# Side-chain replacements in a nanobody against a FliL family protein

The target was a flagellar basal body-associated FliL family protein from Nocardioides.

Target sequence: MLVLDPVQINLEGGHYLRIGIALQMTNNVAHAPDGSKALDATIDLFSGLDMADLGKAKERHHLKEELLEHLEHEYHGDVMGVYFTEFVTQ

Starting nanobody, numbered sequentially along the chain: QVKLEESGGGSVQAGGSLRLSCAASGHTFDNAIMGWFRQVPGKEREGVARITGSRGMKWYADSVRDRFTISQDNAKNTVYLQMNSLKLEDTAIYYCTLLLVGTGRGANDIQVWGQGTQVTVSS

Predicted structure:
Amino acid sequence: MLVLDPVQINLEGGHYLRIGIALQMTNNVAHAPDGSKALDATIDLFSGLDMADLGKAKERHHLKEELLEHLEHEYHGDVMGVYFTEFVTQ
Amino acid sequence: QVKLEESGGGSVQAGGSLRLSCAASGHTFDNAIMGWFRQVPGKEREGVARITGSRGMKWYADSVRDRFTISQDNAKNTVYLQMNSLKLEDTAIYYCTLLLVGTGRGANDIQVWGQGTQVTVSS
């Protein structure tokens, strides 16, 4: 499990999201990869979203699935799961 | 200076389909997020769909998920919204938007809006 530092992301209407993610790696990974690509993708996906939508569990589930699909590609199959360790809107 | 031009709106019967297009000029999509909002007069504007320019990650409002598809053609700097199985409640002015994501914590984002295109769904 690669745990990444939380980031703060700008949402629609001047609101903010503080989000932390952790990456579940496959057993074939000898060393944790650089997490910068995952953080950058997270910022892209969540930037400008409506805070009210992020309060809905169904929307967060769909967003997590989209992020995981992307990271599976970006890390060449070495990432097999994504978990939110922190998720706070304000 | 970024400029957005929407097209493809119009009238359609319920159950029908429309395809909206939005061409962007004056910027590359590498760090931009493009998407669609809609507004029914007298109500707040709501997000419909968006796509990240460089990564192609997509988001849809729950009300349109599985009926609408967003896509992009980076060679033409254009995003599309394919709208299938249209319902009366999809009647609205649809706005294309482009968001330039700020760098780092607290950076200002720049959001550009198109002029809007009317979509009318009738029974």
């Amino acid at each position: 499990m690669l745990v990444l530092d939380p980031v703060q992301i700008n949402l629609e209407g001047g609101h903010y999201l503080r989000i932390g993610i952790a990456l579940q790696m496959t057993n074939n990974v000898a060393h944790a990869p650089d997490g910068s690509k995952a953080l950058d993708a997270t910022i892209d996906l969540f930037s400008g979203l409506d805070m009210a939508d992020l309060g809905k569990a169904k929307e967060r589930h769909h967003l997590k699935e989209e992020l995981l699909e992307h990271l599976e590609h970006e890390y060449h199959g070495d990432v097999m799961g994504v978990y939110f360790t922190e998720f706070v809107t304000q | 200076q970024v400029k957005l031009e929407e097209s493809g709106g119009g009238s359609v019967q319920a159950g029908g389909s429309l395809r909206l297009s939005c061409a962007a000029s004056g910027h590359t999509f590498d760090n931009a997020i493009m998407g669609w909002f809609r507004q029914v007069p007298g109500k707040e504007r709501e997000g419909v769909a968006r796509i990240t320019g460089s990564r192609g990650m997509k988001w849809y409002a729950d009300s349109v998920r599985d009926r609408f598809t967003i896509s992009q053609d980076n060679a033409k700097n254009t995003v599309y919204l394919q709208m299938n199985s249209l319902k009366l409640e999809d009647t609205a002015i649809y706005y294309c938007t482009l968001l330039l994501v700020g760098t780092g914590r607290g950076a200002n984002d720049i959001q550009v809006w198109g002029q809007g295109t009317q979509v009318t769904v009738s029974s």

All structures and binding effects described here were computed, not measured.

## Trial 1: R55->Y

The binder's R55, in CDR2, lay against target residues D40, A41 and H70 and formed salt bridges with D40, D44 and E74. When R55->Y was modeled, the complex with the target was stabilized.

The tyrosine covered the target's D40, A41, D44 and H70 and hydrogen-bonded to D40. A broad ring apparently suited this helical surface well enough to outweigh the lost salt bridges and the loss of some contacts from binder residues R50 and L99. This variant became the working design.

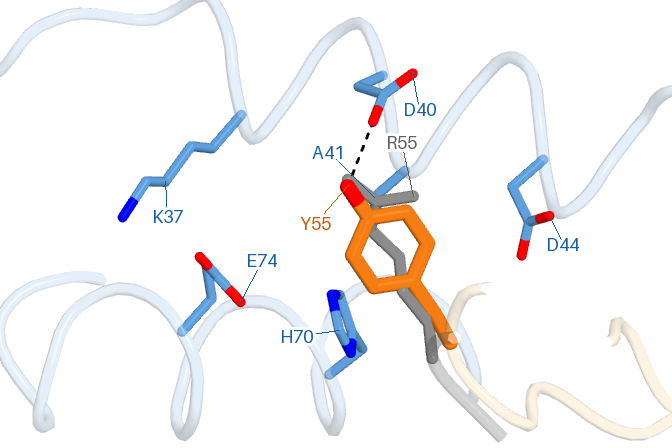
R55->Y, with the old side chain in gray, the new one in orange, and target residues including D40, A41, D44 and H70 in blue. The close-ups each come from a single predicted structure, whose polar contacts are dashed; a bond that most other predictions lack is treated as absent in the text.

## Trial 2: K58->D and V101->L

In the binder, K58 of CDR2 made a backbone hydrogen bond to target E66, and V101 of CDR3 rested on target S47. With K58->D and V101->L, predicted binding weakened sharply.

The variant could not be placed reliably on the target. Aspartate may have been repelled by E66, or leucine may have crowded S47, but neither was tested alone. Both were discarded.

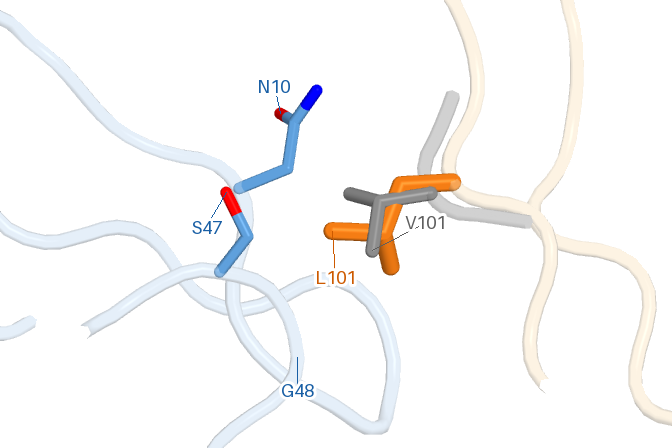
V101->L, overlaid on the earlier design's pose, near target N10, S47 and G48.

## Trial 3: Y55->F and T103->K

The binder's Y55 had both ring contacts and a hydrogen bond to target D40, while T103 in CDR3 had no consistent partner. Together, Y55->F and T103->K were predicted to be roughly neutral for binding.

Phenylalanine kept the ring contacts without the hydrogen bond. K103 only grazed target D40, and the binder's A107 gained a backbone hydrogen bond to target N10. This suggested that the ring mattered more than its hydroxyl, although compensation from CDR3 was possible. Neither replacement was kept.

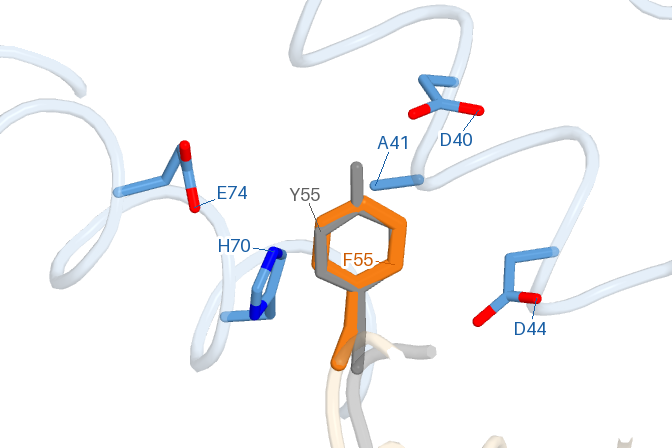
Y55->F beside target D40, A41, D44, H70 and E74.

## Trial 4: R50->F and L99->M

R50, in the binder's CDR2, hydrogen-bonded to the backbone of target L45 and S47 and leaned on L49. L99 in CDR3 just brushed target G48. As far as predicted binding went, R50->F with L99->M was highly detrimental.

No dependable complex emerged. A phenylalanine side chain cannot donate hydrogen bonds to backbone carbonyls, making it the likelier cause, though the methionine could have contributed. The working design stayed as it was.

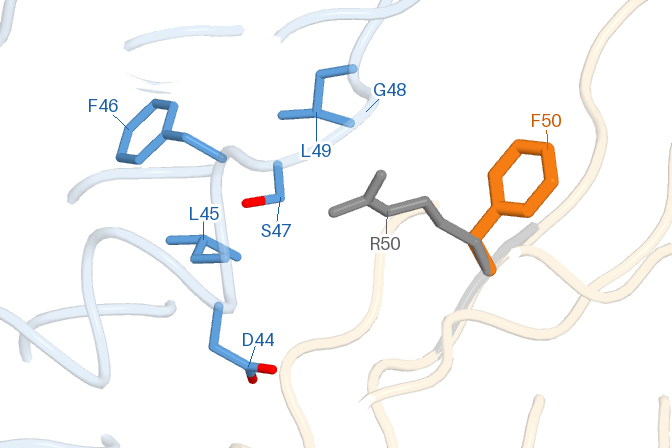
R50->F, overlaid on the earlier design's pose, beside target residues D44 through L49.

## Trial 5: T52->R and W59->H

In CDR2, T52 sat against target D44 and hydrogen-bonded to it, while W59 hydrogen-bonded to target E59. Once T52->R and W59->H were made, the binder was predicted to bind far worse.

Its position on the target became uncertain. Arginine might seem a natural partner for aspartate, but it may have been too long for the threonine's space, and histidine may have fallen short of the tryptophan's reach. Both were dropped.

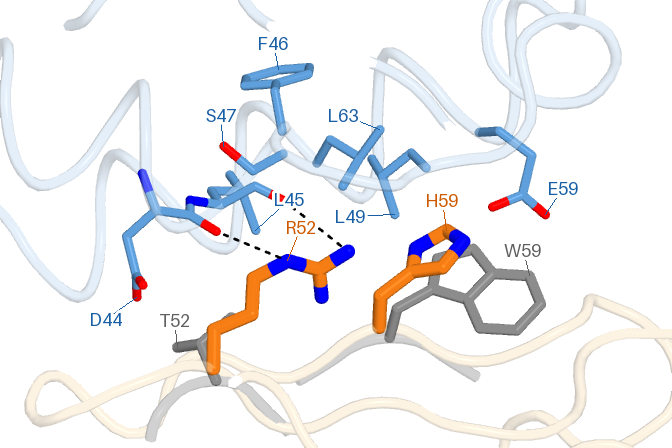
T52->R and W59->H, with target residues including D44, L49, E59 and L63.

## Trial 6: N31->R and M57->L

N31 in CDR1 had no persistent contact, whereas M57 in CDR2 lay among target A41, D44, L45, E66 and H70. When N31->R and M57->L were modeled, the complex was stabilized.

Leucine kept those neighbors except D44, and R31 found no regular partner, so the contacts did not explain the gain. Extra positive charge may have complemented this acidic face from a distance. Both replacements entered the working design.

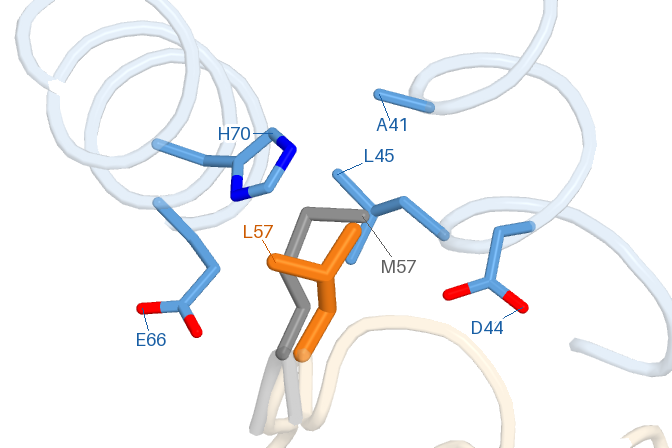
M57->L among target A41, D44, L45, E66 and H70.

## Trial 7: I33->K

The binder's I33, in CDR1, rested against S47 in a target loop. With I33->K, modeled binding weakened greatly.

Lysine still touched S47 and even added hydrogen bonds to the backbone of target D44 and S47. Those bonds may not have repaid the cost of pulling a charged group out of water, particularly where the binder's positive R50 already engaged the same loop. I33 was retained.

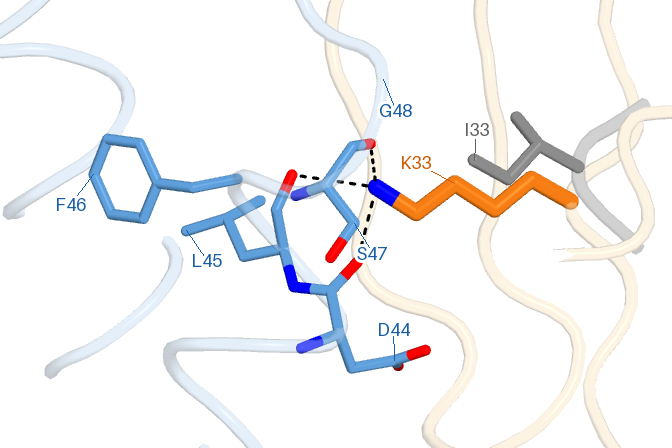
I33->K beside target residues D44 through G48.

## Trial 8: L57->I and K58->T

The binder's L57 contacted target A41, L45, E66 and H70, and its neighbor K58 made the backbone hydrogen bond to E66. The combination of L57->I and K58->T hurt predicted binding severely.

No reliable binding arrangement was found. Both new side chains branch close to the backbone, so either might have distorted this part of CDR2. Losing a positive charge near target E66 could also have mattered, as in trial 2. Neither was carried forward.

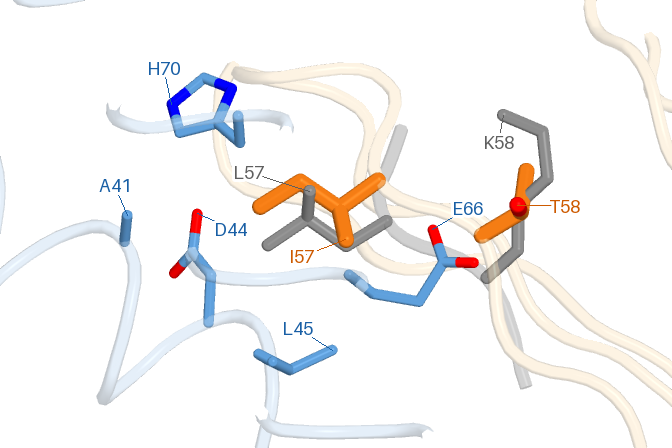
L57->I and K58->T, with target A41, D44, L45, E66 and H70.

## Trial 9: S54->K, Y55->K and L99->Q

The binder's S54 and L99 lightly touched target D44 and G48, respectively. Y55 covered the target patch around A41 and H70, with a hydrogen bond to D40 and a backbone one to D44. For computed binding, S54->K, Y55->K and L99->Q together were strongly detrimental.

The complex was too uncertain for contacts to be assigned. Losing the aromatic ring was a plausible cause, though it was not isolated. Added positive charge was evidently no guarantee, and all three were set aside.

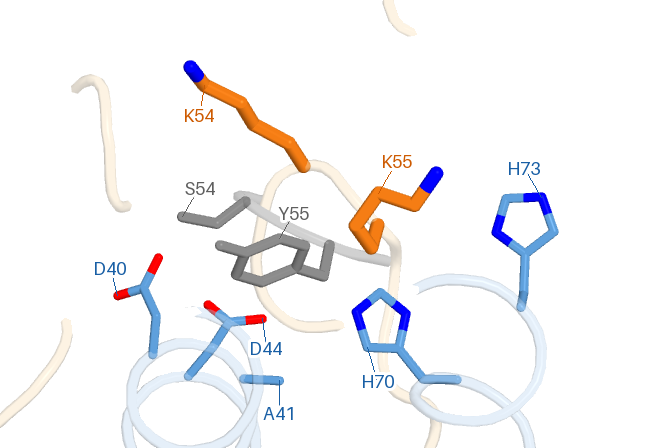
S54->K and Y55->K, overlaid on the earlier design's pose, near target D40, A41, D44, H70 and H73.

## Trial 10: A32->I, L57->M and Q111->R

Neither A32 in CDR1 nor Q111 in CDR3 consistently reached the target, while L57 sat among target A41, L45, E66 and H70. Once A32->I, L57->M and Q111->R were made, the binder was expected to bind better.

R111 formed a salt bridge with E12 on a target strand, and methionine additionally reached target D44 and L67. I32 made no lasting contact, but its neighbor R31 now formed a salt bridge with target D44, to which Y55 lost its backbone hydrogen bond. The new charge pairs offered a likely explanation, although no single replacement could be credited. All three joined the working design.

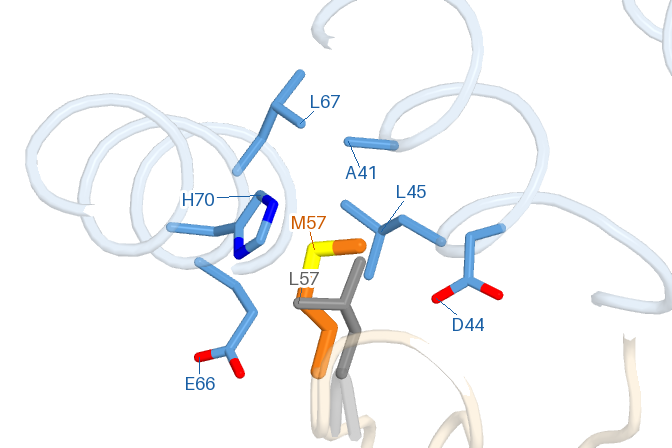
L57->M among target A41, D44, L45, E66, L67 and H70.

## Trial 11: Y55->I and G56->Y

The binder's Y55 still covered its patch and hydrogen-bonded to target D40, while G56 skimmed target E66. When Y55->I and G56->Y were modeled, the complex was greatly destabilized.

Isoleucine touched target A41, D44 and H70, with a backbone hydrogen bond to H70, but lost D40. Y56 hardly engaged E66, and contacts elsewhere were reshuffled, with the binder's T52 losing its hydrogen bond to D44. Removing either the ring at 55 or the flexible glycine may have unsettled CDR2. The pair was rejected.

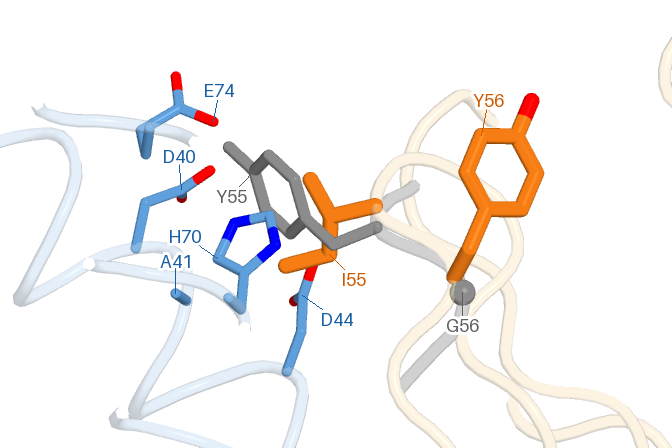
Y55->I and G56->Y near target D40, A41, D44, H70 and E74.

## Trial 12: R50->N

The binder's R50 held the backbone of target L45 and S47 and lay along L49. With R50->N alone, predicted binding fell steeply.

The nanobody shifted, leaving asparagine in faint contact with target E69 and H73, and binder residues R31 and T52 lost their bonds to target D44. Asparagine can donate hydrogen bonds but was probably too short to anchor the binder as arginine had. R50 stayed.

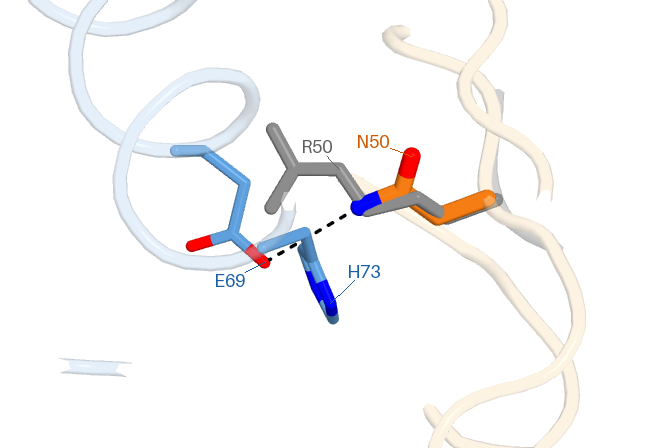
R50->N, with the earlier binder overlaid on the new pose, near target E69 and H73.

## Trial 13: T52->S and D109->N

The binder's T52 pressed against target D44 and hydrogen-bonded to it, while D109 in CDR3 grazed target N10 and G48. The paired T52->S and D109->N change was about neutral for modeled binding.

Serine kept the hydrogen bond without the packing, and N109 bonded to the backbone of target N10. Meanwhile, binder residues R31 and I33 lost contact with D44 and S47, respectively. Gains and losses may have canceled, and the working design was unchanged.

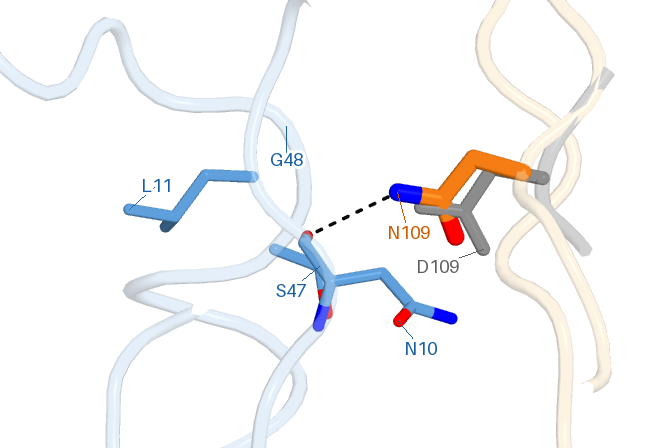
D109->N near target N10, L11, S47 and G48.

## Trial 14: S54->R and M57->L

In CDR2, S54 scarcely reached target D44, and M57 contacted target A41, D44, L45, E66, L67 and H70. As far as predicted binding went, S54->R with M57->L was beneficial.

R54 formed a salt bridge with target D40, while leucine kept all the methionine's neighbors except L67. The salt bridge seemed the likelier contributor, since improvements had accompanied swaps in both directions at position 57, but it was not tested separately. Both were adopted.

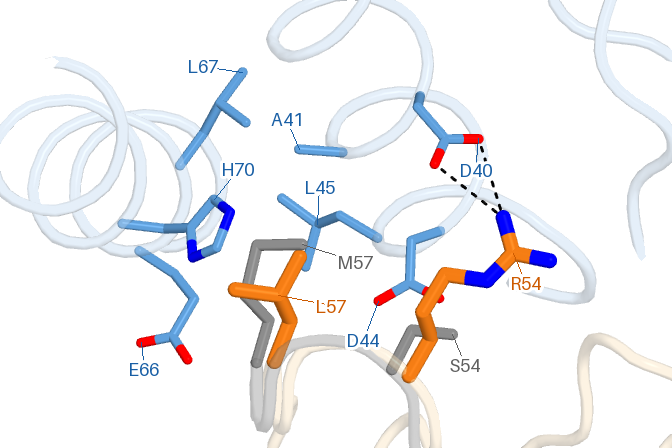
S54->R and M57->L, with target residues including D40, D44, L45, L67 and H70.

## Trial 15: T52->N and R111->H

The binder's T52 hydrogen-bonded to target D44, and R111 paired with target E12. Once T52->N and R111->H were made, the binder was predicted to bind much worse.

Asparagine touched D44 without a hydrogen bond, and histidine, shorter than arginine and mostly uncharged, found no stable partner. The binder's L57 also lost D44, while G104 gained a backbone hydrogen bond to target N10. Either broken polar interaction could have driven the decline. Neither replacement was kept.

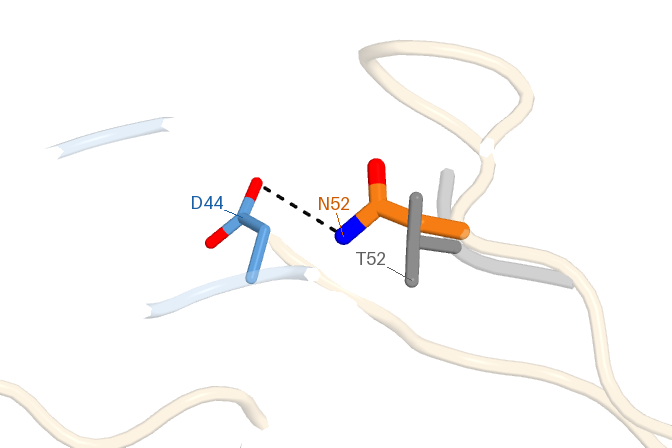
T52->N beside target D44.

## Trial 16: G106->S

G106 in the binder's CDR3 had no sustained contact with the target. When G106->S was modeled, the complex was essentially unaffected.

Serine likewise stayed clear of the target, presumably leaving little to gain or lose. The working design kept its glycine.

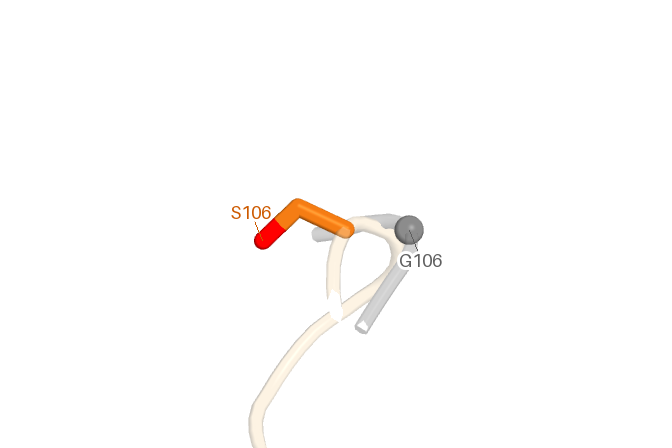
G106->S, with no target residue near enough to be drawn.

## The final design and what the target favored

The best design came from trial 14 and was predicted to bind far better than the starting nanobody. It carried N31->R, A32->I, S54->R, R55->Y, M57->L and Q111->R.

Final sequence: QVKLEESGGGSVQAGGSLRLSCAASGHTFDRIIMGWFRQVPGKEREGVARITGRYGLKWYADSVRDRFTISQDNAKNTVYLQMNSLKLEDTAIYYCTLLLVGTGRGANDIRVWGQGTQVTVSS

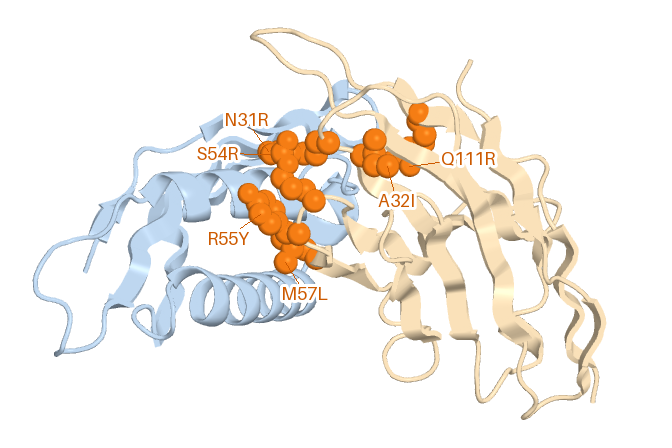
The final complex, with the target in pale blue, the binder in pale orange, and side chains that differ from the start as orange spheres.

The predictions favored an interface centered on CDR2. It called for arginine at 50 to reach the target's backbone, a small hydroxyl-bearing residue at 52 for target D44, an aromatic ring at 55 over target A41 and H70, and leucine or methionine at 57 against target L45. The binder's K58, W59 and V101 also made contacts, although their replacements were tested only in combination.

Around this core, the predictions favored arginines within reach of the target's acidic residues: R31 with D40 and D44, R54 with D40, and R111 with E12. They argued against shortening the binder's R50 or replacing hydrophobic I33 with lysine. Less directly, they disfavored enlarging positions 52 or 56, removing the ring at 55, and giving up the lysine at 58. Positive charge appeared useful where it could find a partner without disturbing the core.